The target is TsaE from a Gammaproteobacteria bacterium, a protein that helps make the threonylcarbamoyladenosine modification of tRNA. Its binding site combines strands, short helices and loops, with hydrophobic side chains lying among charged ones. The binder is a 69-residue minibinder with two helices and an acidic tail.

Target sequence: MTPGLQDRAAVFCARSVDGLTALGRTLGGALQEAVAGSPFLLLALDGELGAGKTTLAAATLAALGVRSRVTSPTYGLVHAHSFAIGGTGRKVEALHVDLYRLRHLAELDELGLEDGIQSTPAAASQVLLVEWFENARGRLGPPDLACRLKHAKRGRLVNLRAHSTPGARILRLLRGTAHSELQLLSE

Starting binder: MLTPEERRYRRRRRRVFRKLLGYPREMEKLKKNGGKAAERLNRRMVRWLRKFLNAPDDADDADDADDDD

The predicted pose of the binder on its target:
Amino acid sequence: MTPGLQDRAAVFCARSVDGLTALGRTLGGALQEAVAGSPFLLLALDGELGAGKTTLAAATLAALGVRSRVTSPTYGLVHAHSFAIGGTGRKVEALHVDLYRLRHLAELDELGLEDGIQSTPAAASQVLLVEWFENARGRLGPPDLACRLKHAKRGRLVNLRAHSTPGARILRLLRGTAHSELQLLSE
Amino acid sequence: MLTPEERRYRRRRRRVFRKLLGYPREMEKLKKNGGKAAERLNRRMVRWLRKFLNAPDDADDADDADDDD
Repeated sequence: MTPGLQDRAAVFCARSVDGLTALGRTLGGALQEAVAGSPFLLLALDGELGAGKTTLAAATLAALGVRSRVTSPTYGLVHAHSFAIGGTGRKVEALHVDLYRLRHLAELDELGLEDGIQSTPAAASQVLLVEWFENARGRLGPPDLACRLKHAKRGRLVNLRAHSTPGARILRLLRGTAHSELQLLSE
Repeated sequence: MLTPEERRYRRRRRRVFRKLLGYPREMEKLKKNGGKAAERLNRRMVRWLRKFLNAPDDADDADDADDDD
């Protein structure tokens, strides 16, 4: 079943870090539900440096089940989180990726370099959370949910767009987020 | 049912995910042995990802042996 157009977009104003964190908590809870029906979810976080991408990612990952401190993976490229959620102990592998360096990185031409990492098969529900997703240049297709953050006079505007049925279900749950520092502006 | 375009995106996402899943563990090992090896691995992975994301669509076909799951 394909949701209607109003289920595909929303804009929030987060007037504080607490408001943004509340949105992230709901997103993490929605992801816990979504991974049961969707073995792979891709979420994009875009916006200017300092707009709140990592704050939103940290709140989202914490609510999804990550116990460790979440920091930006800008220079480390990726942080991986493995855990189990729900009463059934459903296993989740979450990758928090930052593509910032693809924006400005000249092609490295180091002779003799070999890829020392073997691909690892995933055995669990997979969540790919990508900061600076625009640097993938469309090669990964539209994300299930795209979050774009902008600075605003008193807080952050968070523009959300769903591009899949699971994304639309997540967005529908996000519209129900209630917090004094978070306001749904439009769809 | 997935369209051909959606199948391509799914393949690319799985390949990126699989490639990156083991990277943080290897980085931690290399950091214990000094920072230069870890930095070289980081540069290699950024280069791989950049090349992978710029590759033509038909370059993906060589890795279509079996889907996991």

All structures and outcomes here are computed, not measured. Each design makes replacements in the binder and is compared with the working design, the best so far.

What affinity change is expected from R12→S, E26→D and L53→H? In the binder's first helix, R12 hydrogen-bonds to the backbone of target R139 and E26 grazes target I117. In the second, L53 nestles against target A136, R139 and L140. A large decrease is predicted, and the starting binder stays. No reliable pose emerges. Serine may lack arginine's reach, and histidine may be too polar for leucine's niche, but their effects cannot be separated.

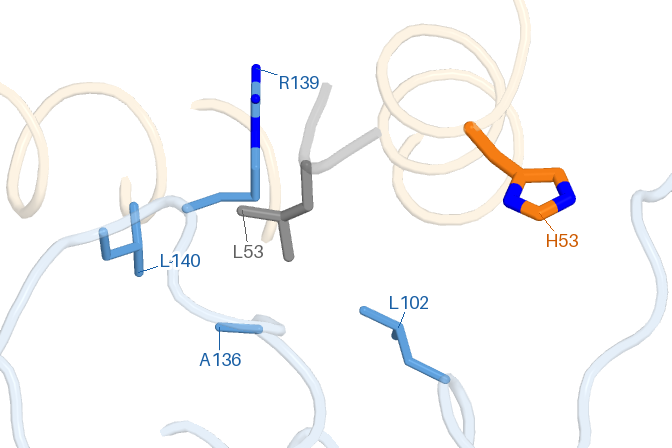
L53→H, overlaid on the earlier pose near target A136, R139 and L140, with the old side chain gray, the new one orange and target residues blue. Only one of the repeated predictions is pictured each time, with dashes for its possible hydrogen bonds; only those that persist from model to model count as bonds in the text.

Are R43→E, V46→S and D69→E positive, negative or null for predicted affinity? On the second helix, R43 brushes target R101 and E110, while V46 rests on target L77 and L105. D69, in the tail, has no lasting contact. Null, most likely, so none is kept. Serine retains the L105 contact and neither glutamate engages the target, suggesting that valine's extra packing matters little.

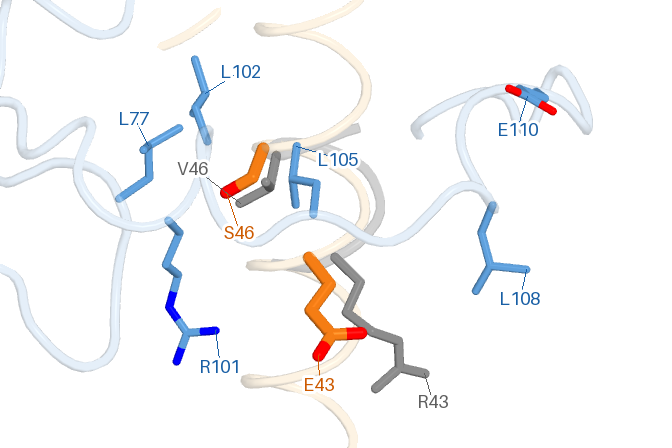
V46→S and R43→E near target L77, R101, L105 and E110.

Does G22→A, at a first-helix position just skimming target I117 and T120, damage binding? It doesn't; predicted binding is stable, and the working design stands. Alanine also skims target Q118. It usually suits a helix better than glycine, but its methyl group apparently finds little to grip.

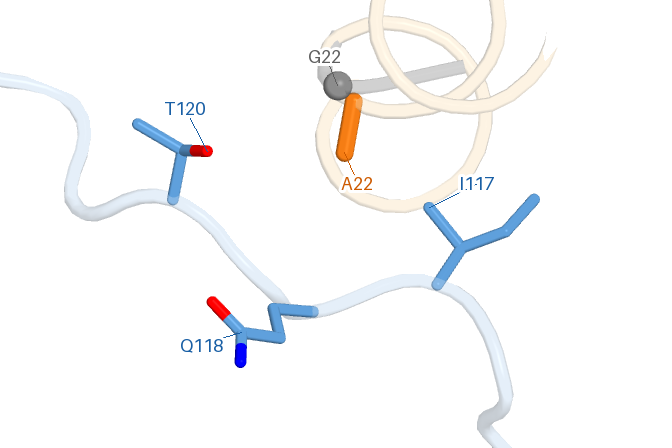
G22→A beside target I117, Q118 and T120.

Suppose you need a binder at least as good as the working design. Do R8→K, K36→E and R47→A clear that bar? R8, in the first helix, and K36, in the second, make no persistent contact, while R47 lies against target L108. Yes, the prediction surpasses it by a wide margin, and all three are carried forward.

K8 and E36 remain free of the target, and A47 hardly reaches L108. Binder R50 gains packing against target L102, and a backbone hydrogen bond to target R139 passes from binder L53 to F52. These shifts do not explain so large a gain. Less crowding of positive charge may steady the second helix, but no single replacement can be credited.

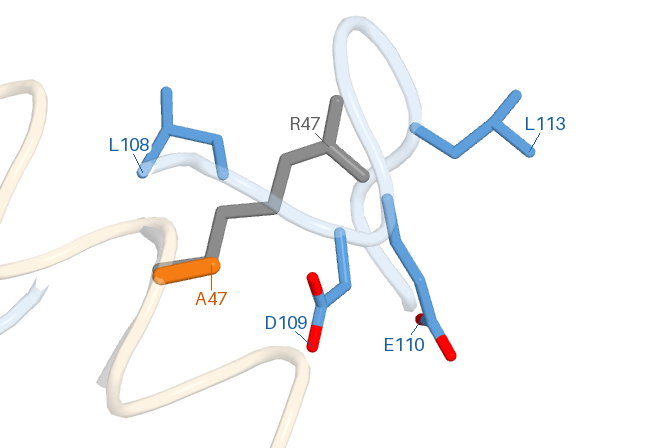
R47→A near target L108, D109, E110 and L113.

Does L21→F, where the first helix leans on target E93 and S119, strengthen the binder's hold? No, predicted binding gets weaker, so leucine stays. The ring adds contacts with target A80, L95 and P121, yet touching more is not the same as fitting better. Perhaps its rigid bulk disturbs how the helix sits.

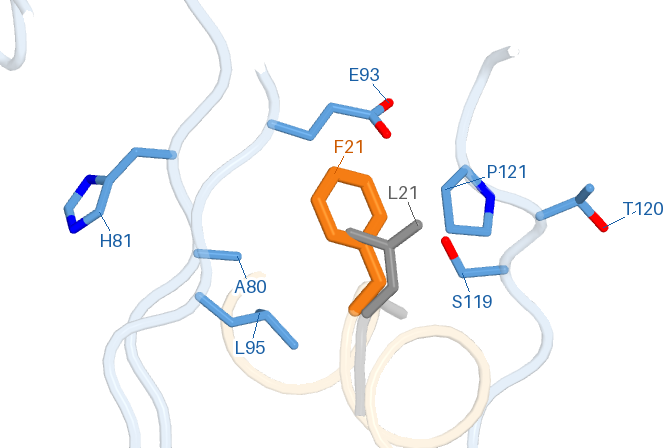
L21→F among target A80, E93, L95, S119 and P121.

What is the expected affinity change for D67→M, at a tail position with no regular partner on the target? None to speak of, and it is not adopted. Methionine finds no partner either, and a hydrophobic side chain presumably needs a surface to bury itself against.

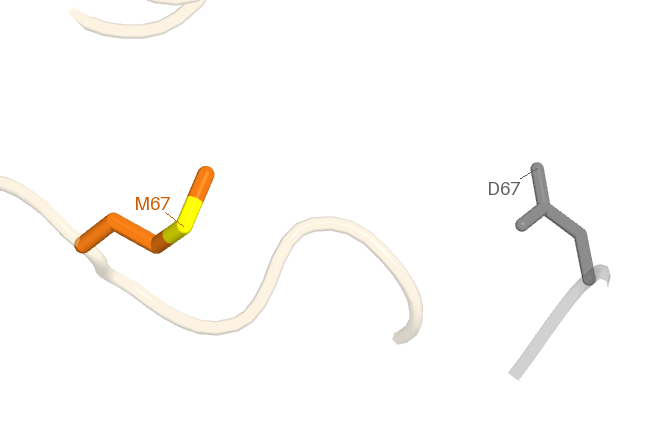
D67→M, with the old binder overlaid on the new pose and no target residue close enough to draw.

How would you rate R12→F, which replaces the arginine that lies along target R139 and hydrogen-bonds to its backbone? Negative for predicted affinity, most likely, so arginine remains. The ring still contacts R139 but cannot make the hydrogen bond, and some packing by binder L21, L49 and R50 disappears. That bond seems worth the cost of placing two positive charges close together.

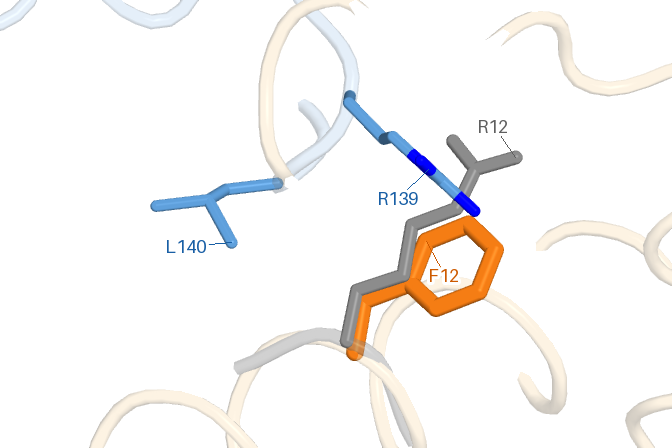
R12→F beside target R139 and L140.

Do K19→N, L41→V and F52→L harm binding? K19, on the first helix, grazes target E114 and I117. On the second, L41 presses against I117 and F52 makes a backbone hydrogen bond to target R139. They do; predicted binding suffers, and all are dropped. N19 gains hydrogen bonds to the backbone of target G116 and I117, but V41 scarcely reaches I117. L52 loses steady contact, and binder P56 loses its own backbone bond to R139. A looser hold on that loop may outweigh the gains.

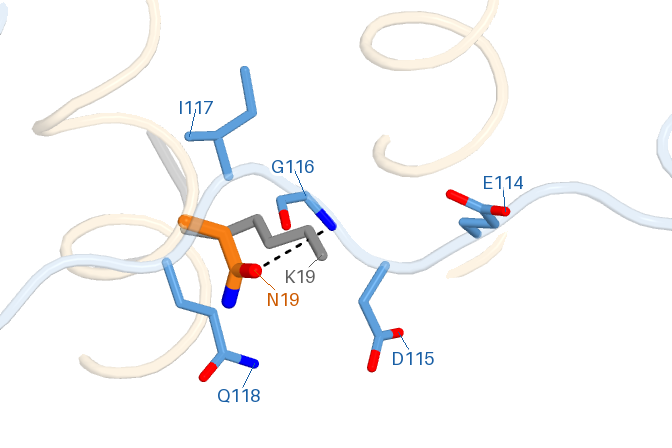
K19→N beside target E114, G116, I117 and Q118.

Can a design with Y9→R, F17→K and M45→L at least equal the working design? On the first helix, Y9 covers the target loop from R139 to P142, and F17 sits among target F40, E93, L95, Q126 and L128. M45, on the second, touches target I117. No, it is predicted to fall far short and is discarded. Its placement becomes uncertain. Putting charges where aromatic rings met largely nonpolar surfaces is a plausible cause, though neither change is isolated.

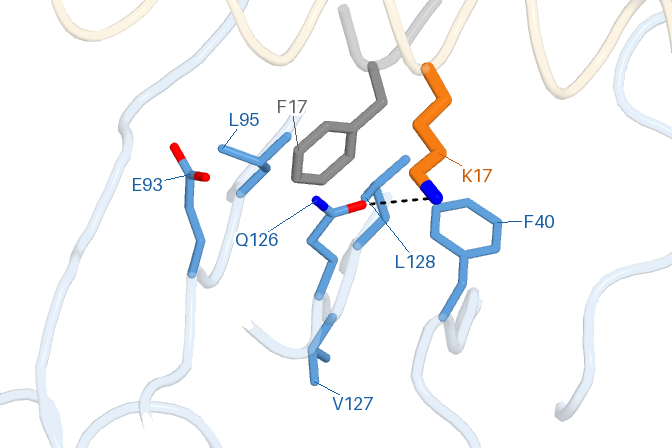
F17→K among target F40, E93, L95 and L128.

Does L53→P tighten the hold, at the end of the second helix where leucine meets target L99, A136, R139 and L140? No, predicted binding gets much weaker, and leucine is retained. The binder has no dependable pose. Proline lacks leucine's reach and cannot donate a helical hydrogen bond. Along with the earlier histidine design, this suggests a need for a hydrophobic side chain that fills the niche.

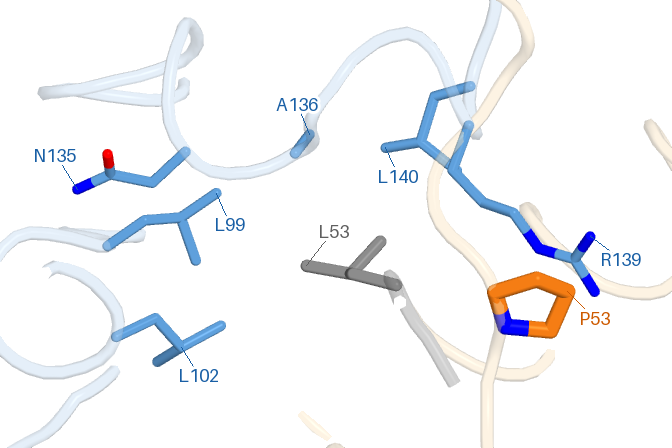
L53→P, overlaid on the earlier pose near target L99, A136, R139 and L140.

What change in affinity would you expect from R12→Q, again replacing the arginine bonded to the backbone of target R139? A large predicted decrease, so R12 stays. Glutamine still touches R139 but makes no hydrogen bond to it, perhaps because it is too short. Being polar is apparently not enough. The contacts do not explain why it fares worse than phenylalanine.

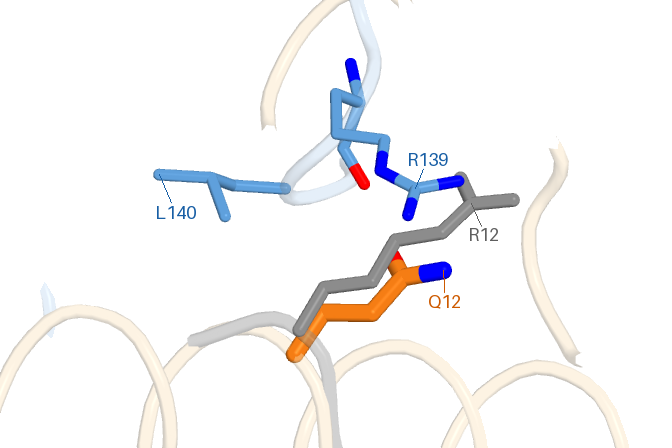
R12→Q beside target R139 and L140.

Would you call R40→A, L49→M and A55→I positive, negative or null? On the second helix, R40 has no lasting contact, while L49 fits against target L77, L99 and L102. Just past the helix, A55 makes a backbone hydrogen bond to target R139. Strongly negative for predicted affinity, so none is kept. A40 stays free and I55 preserves the bond, but M49 holds only L102. Binder L53 also loses target L140, and binder P56 its bond to R139. Methionine may fit the leucine patch poorly, though its companions could share the blame.

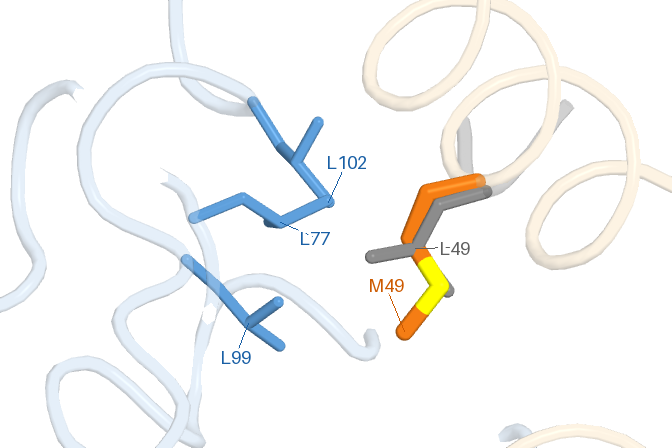
L49→M near target L77, L99 and L102.

Does L41→V alone, shortening the side chain that rests on target I117, damage binding? It doesn't; predicted binding holds steady, and the working design is unchanged. Valine only brushes I117, while binder Y23 and N42 gain hydrogen bonds to target D115 and G76. The earlier loss with this replacement therefore probably involved K19→N, F52→L or the combination.

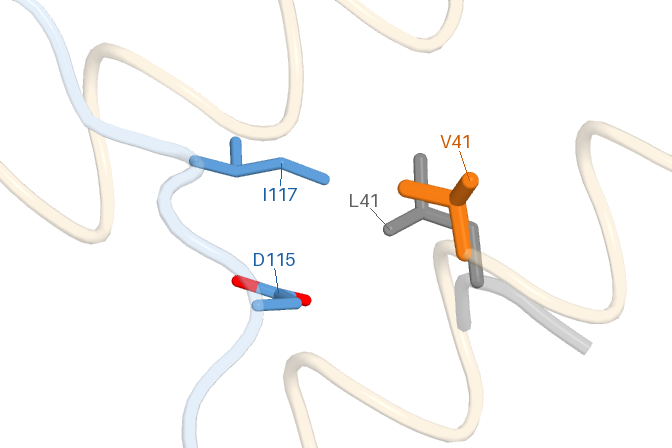
L41→V near target D115 and I117.

Do V16→I, G22→A and R40→L meet the working design's standard? On the first helix, V16 lightly touches target L140 and G22 skims target I117. R40, on the second, has no steady partner. Yes, the prediction matches it, though without displacing it. I16 packs more fully against L140, A22 makes glancing contacts, and L40 stays free. Binder L21 and L49 each lose some packing, so small gains and losses may cancel.

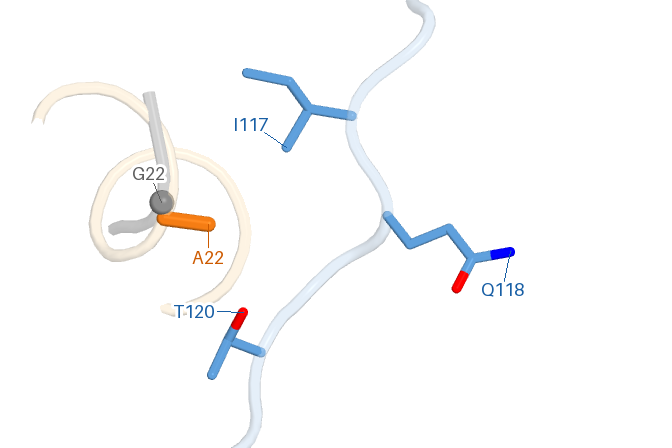
G22→A near target I117, Q118 and T120.

Do R12→D, Y23→S and R43→Y strengthen binding? R12 bonds to the backbone of target R139, Y23 on the same helix lies over target L77 and V78, and R43 has no persistent contact. No, predicted binding is much weaker, and all three are set aside. No trustworthy pose is found. Aspartate might seem a natural partner for R139, but it cannot donate arginine's hydrogen bond. That fits the other results at position 12, although losing the tyrosine ring may also matter.

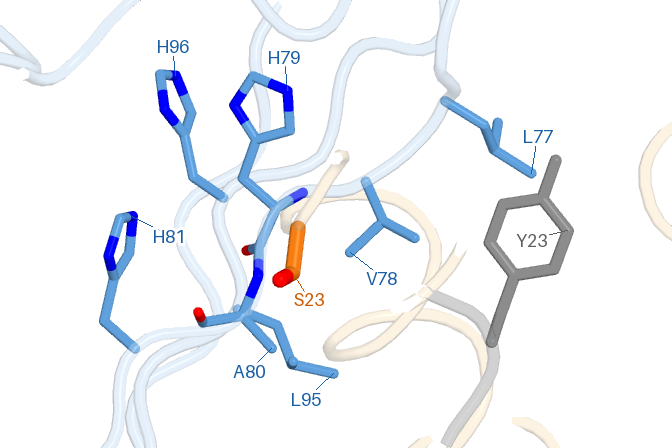
Y23→S, overlaid on the earlier pose near target L77, V78 and H79.

What affinity change is expected for P24→T, where a proline inside the first helix touches target V78? An increase, and this becomes the working design. Threonine contacts both V78 and target A80. Binder R25 gains a salt bridge with target E93, and binder N42 a hydrogen bond to the backbone of target G76, although binder L20, L21 and Y23 give up some packing. Removing proline probably lets the helix settle more favorably against the target's strands.

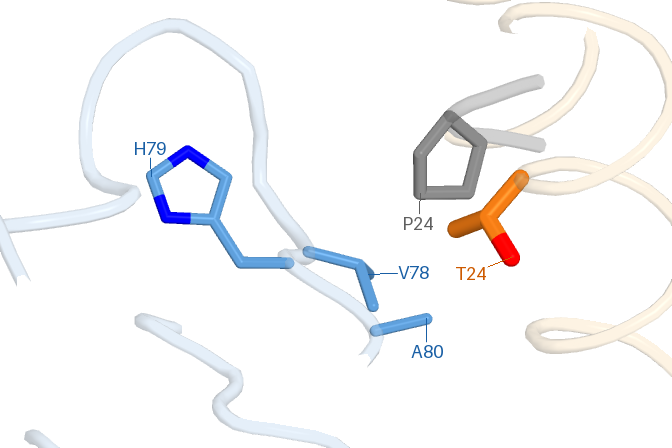
P24→T beside target V78, H79 and A80.

How do R18→S, R50→K and D61→Y rate for predicted affinity? R18, on the first helix, contacts target S119 and T120, with a backbone hydrogen bond to the latter. R50, on the second, packs against target L105, bonds to its backbone and forms a salt bridge with target E110. D61 is free in the tail. Null, most likely, so none is adopted. S18 bonds to S119 instead, K50 keeps only the hydrogen bond, and Y61 stays free. A new salt bridge from binder R44 to target D115 may help offset the losses.

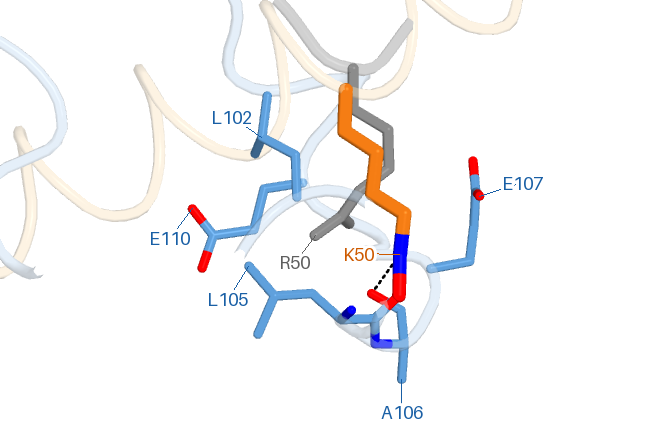
R50→K near target L102, L105 and E110.

Does R14→L, where the first helix touches target F40, hurt binding? It doesn't; predicted binding is about the same, and arginine stays. Leucine rests on F40 too, suggesting that this contact uses the side chain's hydrocarbon portion and does not need its charge.

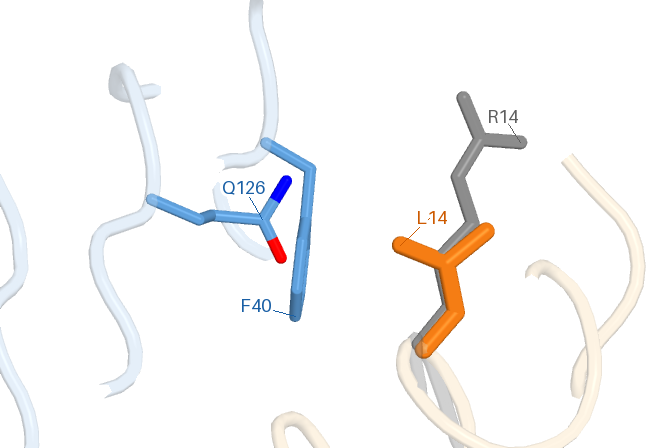
R14→L beside target F40 and Q126.

The best design overall carries R8→K, P24→T, K36→E and R47→A. Its interface is confidently modelled, and it is predicted to bind far better than the starting binder.

Final binder: MLTPEERKYRRRRRRVFRKLLGYTREMEKLKKNGGEAAERLNRRMVAWLRKFLNAPDDADDADDADDDD

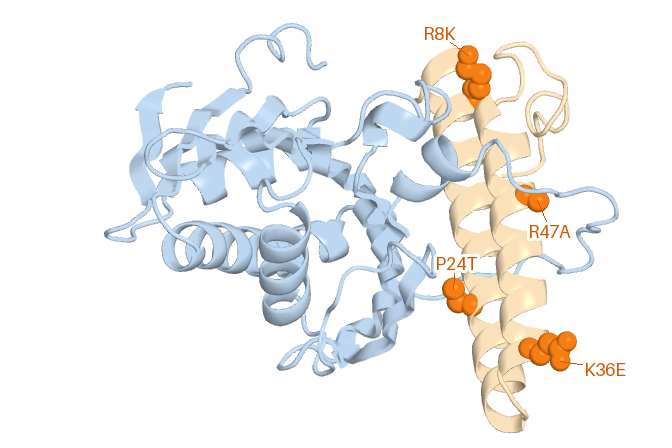
The final complex, with the target pale blue, the binder pale orange and side chains that differ from the start shown as orange spheres.

The predictions favor a binder that holds the target's R139 loop from both helices. The clearest preferences are arginine at binder position 12, reaching the backbone of target R139, and leucine at 53, against target L99, A136 and L140. Aromatic Y9 over that loop, aromatic F17 against target F40, L95 and L128, and L49 against target L77 and L102 also look worth keeping, though they were changed only in groups. Binder R13, which bonds to the backbone of target L140 and P142, was never varied.

Along the target's strands, the predictions prefer leucine to phenylalanine at binder position 21, and threonine to proline at 24. They favor K8, E36 and A47 as a set, while binder positions 14, 22, 41, 46 and the tail tolerate the replacements tried. They argue against giving up R12 to relieve charge repulsion, putting proline at 53, and probably against placing charges on the hydrophobic patches.